The starting design was a nanobody modelled against a bacterial DUF6194 family protein. It lay across the end of a target helix and the neighbouring loops, touching them with all three complementarity-determining regions (CDRs). All structures and binding effects described here were computed, and none was measured experimentally.

Target sequence: KASHLDRAGMFRLNVGTTGPLFTERFGPPPARPRKGGVVDGPWDFTAPDILTPHPVYGWMNWVAVLNPSASTLAAMDDLIEAAFGKAKTAFEKKTS

Starting nanobody: QVQLVESGGGLVQAGDSLTLSCAASGRTSSVLTMGWFRQHPGKEREFVASIYLPRGSTYYADSVKGRFTISRDDVKNMVYLQMNSLKPEDTAVYYCAAALAYYKTLPASSVNYWGQGTQVTVSS

Folding the sequences together gives this model.
Amino acid sequence: KASHLDRAGMFRLNVGTTGPLFTERFGPPPARPRKGGVVDGPWDFTAPDILTPHPVYGWMNWVAVLNPSASTLAAMDDLIEAAFGKAKTAFEKKTS
Amino acid sequence: QVQLVESGGGLVQAGDSLTLSCAASGRTSSVLTMGWFRQHPGKEREFVASIYLPRGSTYYADSVKGRFTISRDDVKNMVYLQMNSLKPEDTAVYYCAAALAYYKTLPASSVNYWGQGTQVTVSS
């Protein structure tokens, strides 16, 4: 889930969220990119502390942020909680 | 890719009203949240108000609730801040802000585009 660092000292937080929450946060998800590409859109995927769709997986309702500050993490609580709920549900289905 | 230009600042007396305007141009269709911040002398920018453009939902800092109203004109790509019952404490440079994501209270660090600022001075 964590992406590799593109530069020394960079950390990317990746969060898979629900369709409704993604759409509320960014509008409709972008189209699936060509193999090896990134999603098309207005987002600067190199900007630190700015929440965007995930550059590769944004079409599947993934979001990402480089080097998030505490305030940015607080502003994305709903996304993190939804991602945690999805992971919990998926885990419960596999163990049933 | 988005330019923001504020206008409407000036010198007024306590108790007066003033309307700030923010003209947005460029790739504005991707902007989901617009808002206003202000910066008092020697302080960091602080959140004033925001509007979620698709639904018109608004949020305000406690210090301005009931006195300030944020609104928009989608056709003109304008956002406004109506400031009523102005106090000397409202003296600041006011900045228009735009974000490519939805936020209720918009963090300053999450702002994608800033205007140049417009001075509001409220004399007692």

Residues are numbered sequentially along each chain, not by an antibody scheme. In CDR1, Ser30 rested on target Pro42 and Leu32 on target Phe26. In CDR2, Tyr52 hydrogen-bonded to the backbone of target Glu24, while Arg55 formed a salt bridge with its side chain. In CDR3, Leu100 lay against target Pro42 and Trp43, and Ala101 and Tyr102 covered the helix end at target Glu24–Phe26. Tyr103 and Pro107 met target Ala75, and Ser109 hydrogen-bonded to target Asp49 and Thr72. Each variant was compared with the parent sequence, the best design up to that point.

The Leu100→Tyr swap was expected to reduce affinity sharply. Leucine had fitted against the rings of target Pro42 and Trp43, whereas the variant could not be placed with confidence. A larger, more rigid side chain with a polar tip may suit this nonpolar patch poorly.

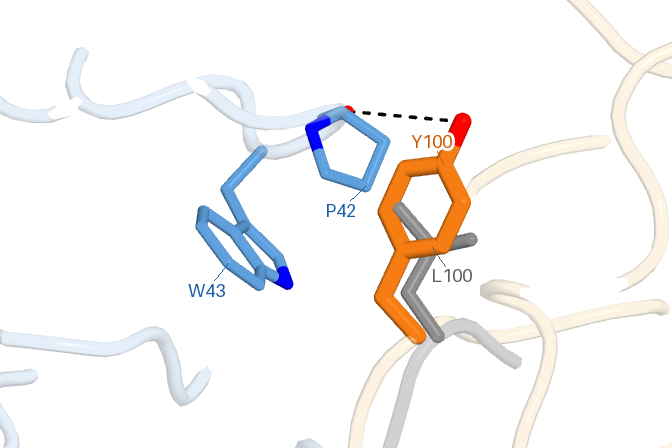
Leu100→Tyr beside target Pro42 and Trp43, with the old side chain in gray, the new one in orange and target residues in blue. Throughout, dashed lines are the polar contacts of just the one model drawn; some don't hold up in repeat predictions, and the text doesn't count them.

Tyr52→Lys was also expected to cause a large loss of affinity. Tyrosine had hydrogen-bonded to the backbone of target Glu24. Lysine could in principle pair with that glutamate, but no reliable binding mode emerged, suggesting that a flexible cation was a poor substitute for the phenol ring.

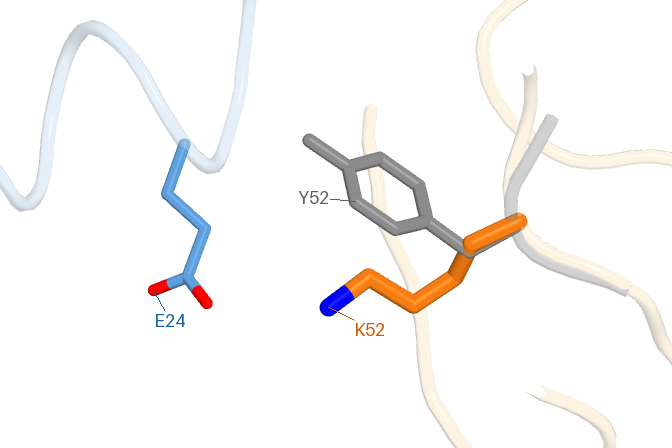
Tyr52→Lys near target Glu24, with the variant laid onto the parent's pose.

Ser30→Arg was expected to enhance affinity. Serine had touched only target Pro42, while arginine lay along both Pro42 and Trp43 and hydrogen-bonded to the backbone of target Phe26 and Pro28. Its long chain and guanidinium tip probably suited a site offering rings beside backbone carbonyls. Although the bond from binder Ser109 to target Thr72 was lost, this variant became the parent sequence.

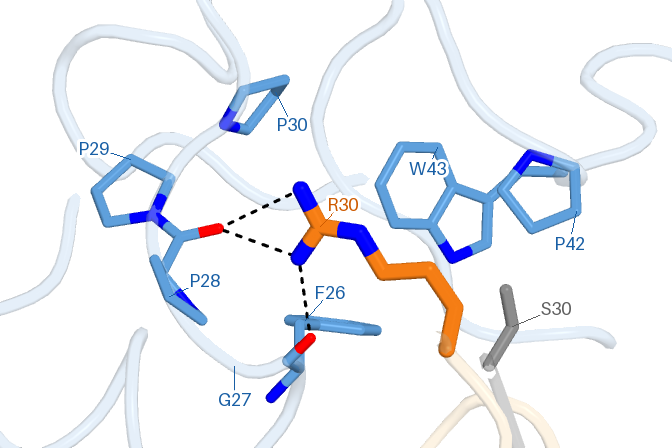
Ser30→Arg with target Phe26–Pro30, Pro42 and Trp43.

For Tyr52→Val/Ala101→His, expected affinity fell steeply, and the binder's position became uncertain. Valine cannot make the side-chain hydrogen bond to target Glu24, and histidine may have been too bulky where alanine sat against target Arg25 and Phe26. Either swap could have been responsible.

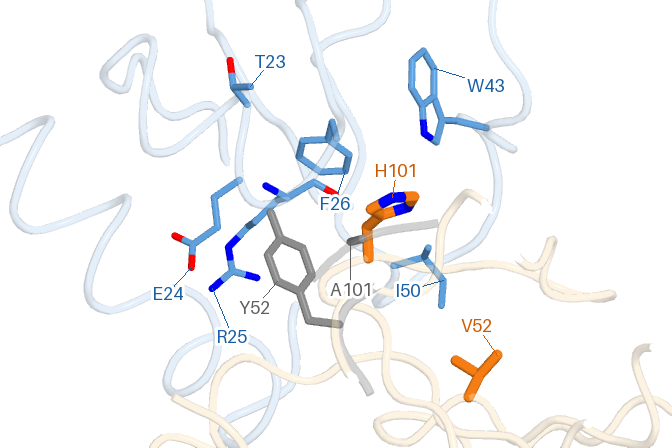
Tyr52→Val/Ala101→His with target Thr23–Phe26, Trp43 and Ile50.

Tyr102→Glu/Tyr113→Met was expected to reduce affinity greatly. Tyr102 had lain against target Glu24 and Arg25, with its backbone hydrogen-bonded to the latter. The variant bound in a different orientation, with Glu102 against target Ile50, and Met113 in CDR3 lacked even the tyrosine's faint contact with target Pro42. Losing the ring at 102 may have unseated the loop, though the swaps were not separated.

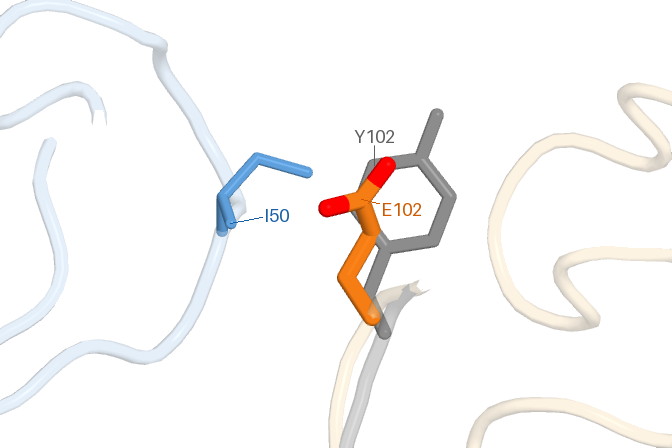
Tyr102→Glu beside target Ile50, with the parent laid onto the new pose.

A large drop in affinity was expected from Leu100→Met/Ser110→His, which yielded no dependable model of the complex. Methionine offered target Pro42 and Trp43 a more flexible partner than leucine, and histidine added bulk in CDR3 where serine had only grazed target Ile50 and Thr72. The cost could not be assigned to one swap.

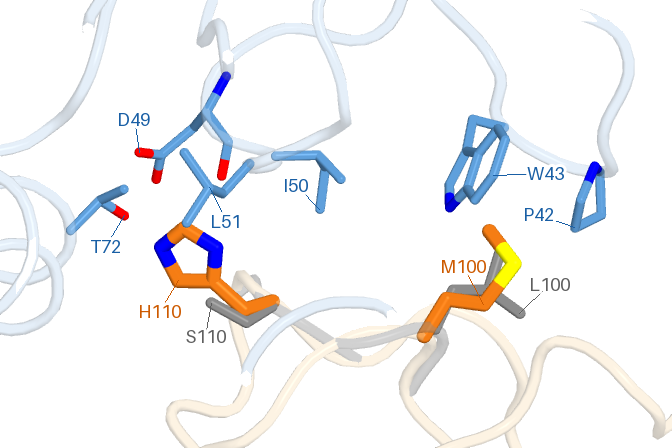
Leu100→Met/Ser110→His with target Pro42, Trp43, Asp49–Leu51 and Thr72, the variant laid onto the parent's pose.

Leu32→Phe/Ser109→Gln was expected to enhance affinity. Leucine had reached only target Phe26, whereas the broader phenyl ring covered the helix end from target Glu24 to Gly27. Gln109 hydrogen-bonded to target Ser71, where serine had made only marginal contacts nearby. This variant alone did not show which swap mattered, and both were carried into the new parent sequence.

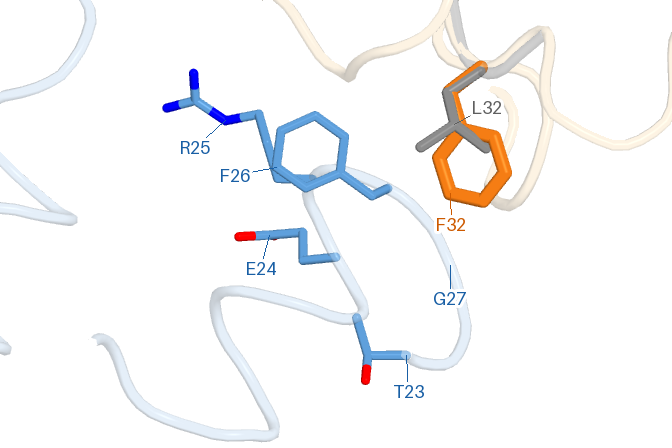
Leu32→Phe against target Thr23–Gly27.

With Arg30→Ile/Asn112→Ile, affinity was expected to be much lower, and no convincing placement was found. Isoleucine cannot reproduce arginine's hydrogen bonds to the backbone of target Phe26 and Pro28. That loss was a plausible cause, since Asn112 in CDR3 had only brushed target Ile50, but an effect on the loop's shape remained possible.

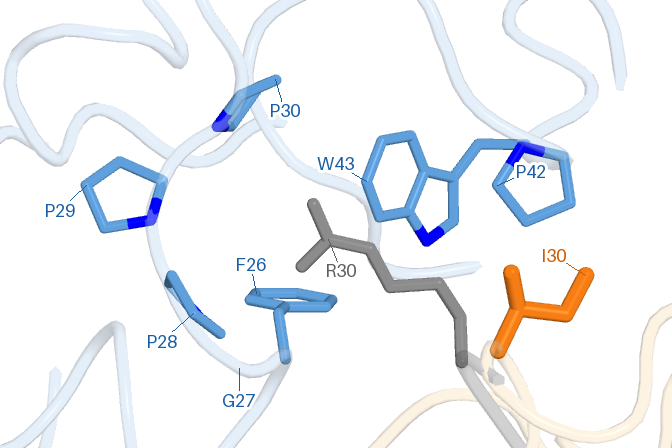
Arg30→Ile with target Phe26–Pro30, Pro42 and Trp43, the variant laid onto the parent's pose.

Tyr102→Leu/Tyr103→Phe was expected to reduce affinity severely and left the binding mode unresolved. Leucine kept position 102 hydrophobic but removed the flat ring that had rested on target Glu24 and Arg25. Tyr103, by then only skimming target Arg25 and Leu51, lost just its hydroxyl. The first swap seemed the likelier cause, although neither was tested alone.

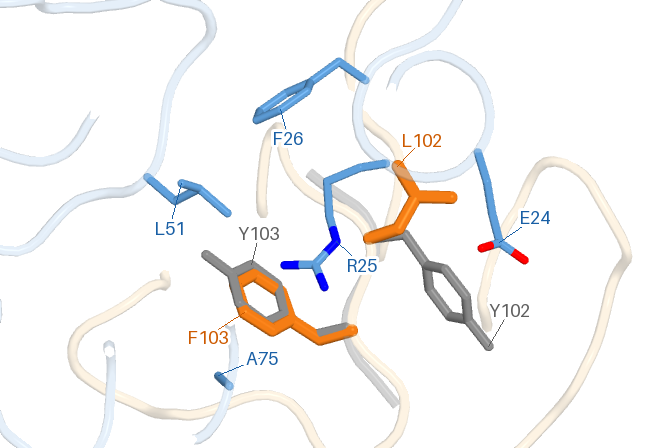
Tyr102→Leu/Tyr103→Phe with target Glu24–Phe26, Leu51 and Ala75, the variant laid onto the parent's pose.

The expected effect of Gln109→Val/Tyr113→Trp was a large reduction in affinity, again without a trustworthy complex. Valine could not form glutamine's hydrogen bond to target Ser71, and tryptophan enlarged a residue that had scarcely reached target Pro42. These peripheral contacts did not readily explain so large an effect.

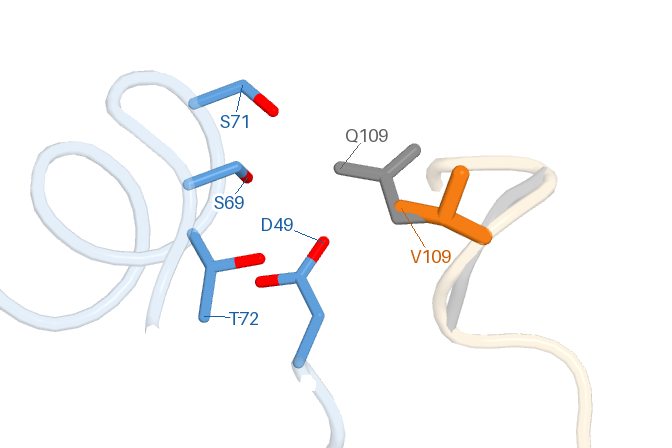
Gln109→Val with target Asp49, Ser69, Ser71 and Thr72, the variant laid onto the parent's pose.

Leu100→Val/Ser110→Asp was expected to bind far more weakly, and its position on the target was poorly defined. Valine may have been too short to reach target Pro42 and Trp43. Aspartate, replacing a serine that lightly touched target Ile50, may also have been repelled by neighbouring target Asp49.

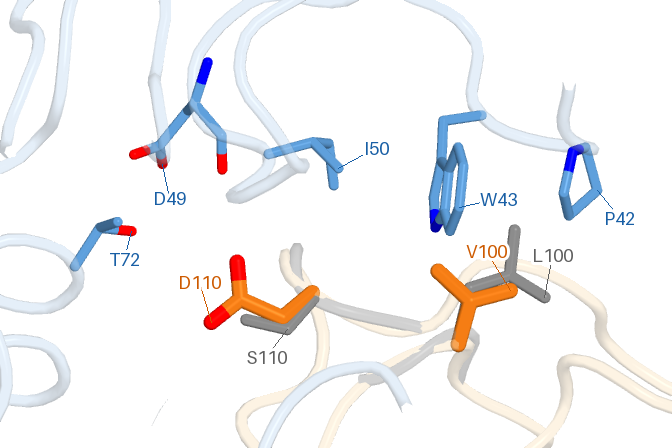
Leu100→Val/Ser110→Asp with target Pro42, Trp43, Asp49, Ile50 and Thr72, the variant laid onto the parent's pose.

Phe32→Leu/Gln109→Gly was expected to reduce affinity. Restoring leucine shrank the contact with target Glu24–Gly27 back to Phe26 alone. Glycine gave up the hydrogen bond to target Ser71 and made only a glancing contact with target Ile50.

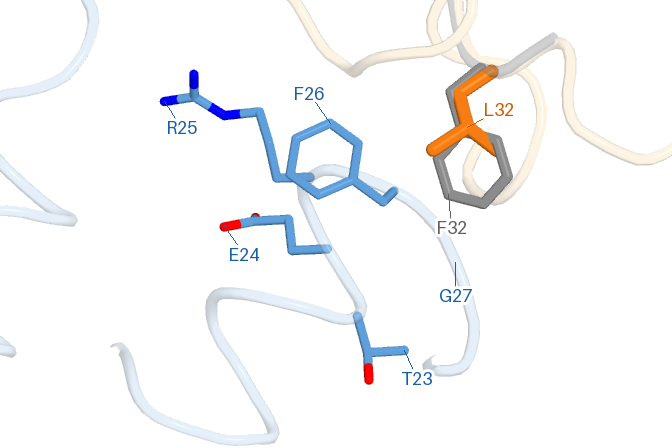
Phe32→Leu against target Thr23–Gly27.

Gln109→Ser was expected to leave affinity essentially unchanged, and the parent sequence was retained. Serine hydrogen-bonded to target Asp49 instead of Ser71, so either polar side chain found a partner. Because this variant kept Phe32 while restoring the original serine, it pointed to Leu32→Phe as the main source of the earlier paired gain.

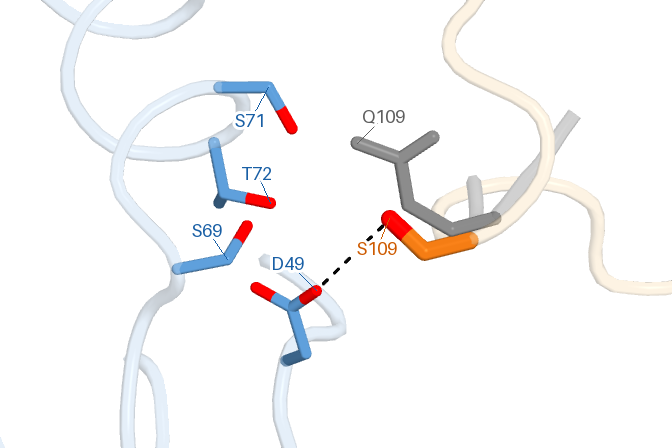
Gln109→Ser with target Asp49, Ser69, Ser71 and Thr72.

Tyr52→Trp/Leu100→Tyr was expected to reduce affinity substantially. Trp52 kept a hydrogen bond to the backbone of target Glu24 and also lay against that residue, while Tyr100 still met target Pro42 and Trp43. However, binder Phe32 lost contact with target Glu24, and binder Ala101 with target Arg25. The larger rings may have pushed these neighbours off the helix, consistent with the poor prediction for Leu100→Tyr alone.

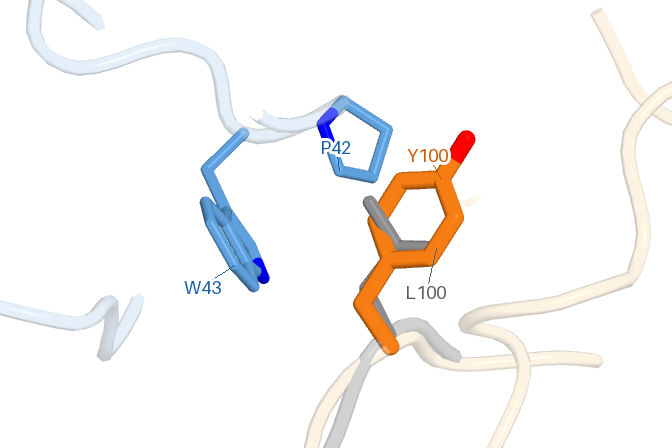
Leu100→Tyr beside target Pro42 and Trp43.

Lower affinity was expected for Arg30→Gly/Phe32→Tyr. Glycine lost arginine's hydrogen bonds and its contact with target Trp43, and hardly reached target Pro42. Tyr32 gained a hydrogen bond to the backbone of target Gly27 and stayed against Phe26 and Gly27, but no longer covered target Glu24 or Arg25. Binder Ala101 also lost contact with target Arg25. The new bond apparently did not offset these losses.

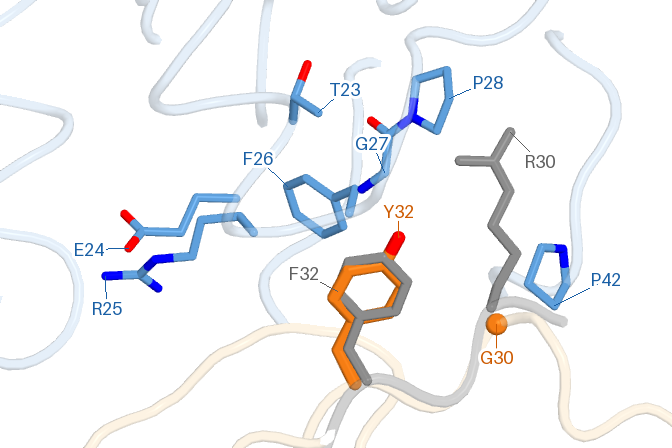
Arg30→Gly/Phe32→Tyr with target Thr23–Pro28 and Pro42.

Arg30→Lys/Tyr52→Trp carried a large expected loss of affinity and could not be positioned reliably. Lysine preserved the charge but lacked the planar guanidinium group suited to bridging the backbone of target Phe26 and Pro28. Tryptophan again added bulk beside target Glu24, so lysine could not be blamed alone.

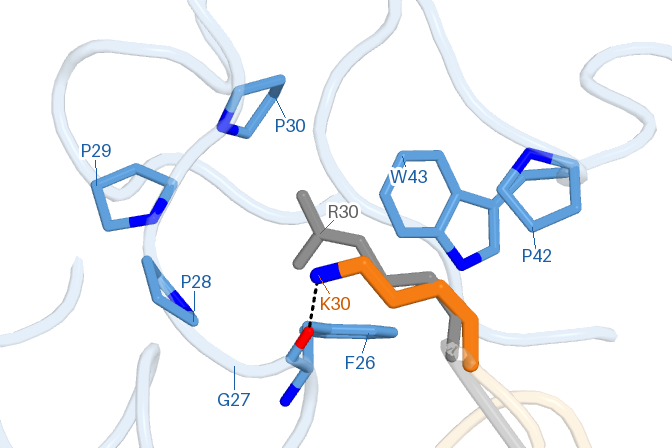
Arg30→Lys with target Phe26–Pro30, Pro42 and Trp43, the variant laid onto the parent's pose.

Tyr102→Arg was expected to reduce affinity by a wide margin. Arginine nevertheless kept the packing against target Glu24 and Arg25 and the backbone hydrogen bonding to Arg25, and it added a salt bridge to Glu24. The contacts did not explain the result, although every variant lacking the tyrosine here fared poorly, suggesting that this side chain mattered in itself.

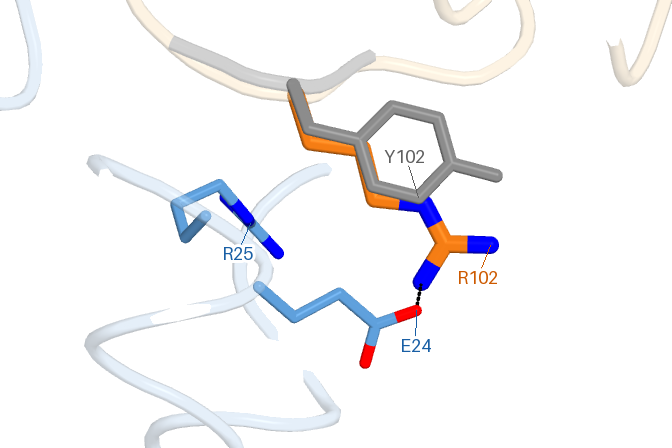
Tyr102→Arg against target Glu24 and Arg25.

The best design overall was Ser30→Arg/Leu32→Phe/Ser109→Gln. It was expected to have much higher affinity than the starting nanobody, although its interface was predicted with only moderate confidence.

Final nanobody: QVQLVESGGGLVQAGDSLTLSCAASGRTSRVFTMGWFRQHPGKEREFVASIYLPRGSTYYADSVKGRFTISRDDVKNMVYLQMNSLKPEDTAVYYCAAALAYYKTLPAQSVNYWGQGTQVTVSS

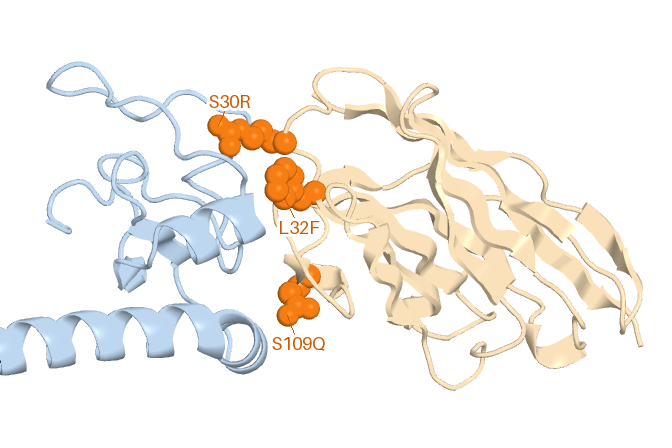
The final complex, with the target in pale blue, the binder in pale orange and side chains differing from the start as orange spheres.

The predictions favored a binder that covered the helix end and turn at target Glu24–Pro28 together with the nonpolar patch at target Pro42 and Trp43. In CDR1, they favored arginine at 30, linking that patch to the target backbone, and phenylalanine at 32, spreading across the helix end. They also favored keeping Tyr52 for its hydrogen bond to target Glu24, a medium-sized aliphatic leucine at 100, and Tyr102 against target Glu24 and Arg25. Small Ala101 appeared suitable, though it was replaced only in a paired variant. Position 109 accepted either glutamine or serine as a polar partner for target Ser71 or Asp49.

The clearest swaps to avoid were tyrosine at 100, lysine at 52 and arginine at 102, each expected to reduce affinity greatly on its own. Paired variants also argued, less directly, against replacing Arg30 or enlarging positions 52 and 101. An added salt bridge or hydrogen bond did not by itself ensure higher predicted affinity. The predicted gains came from extending the reach of CDR1 while leaving Tyr52 and the Leu100–Tyr102 core in place.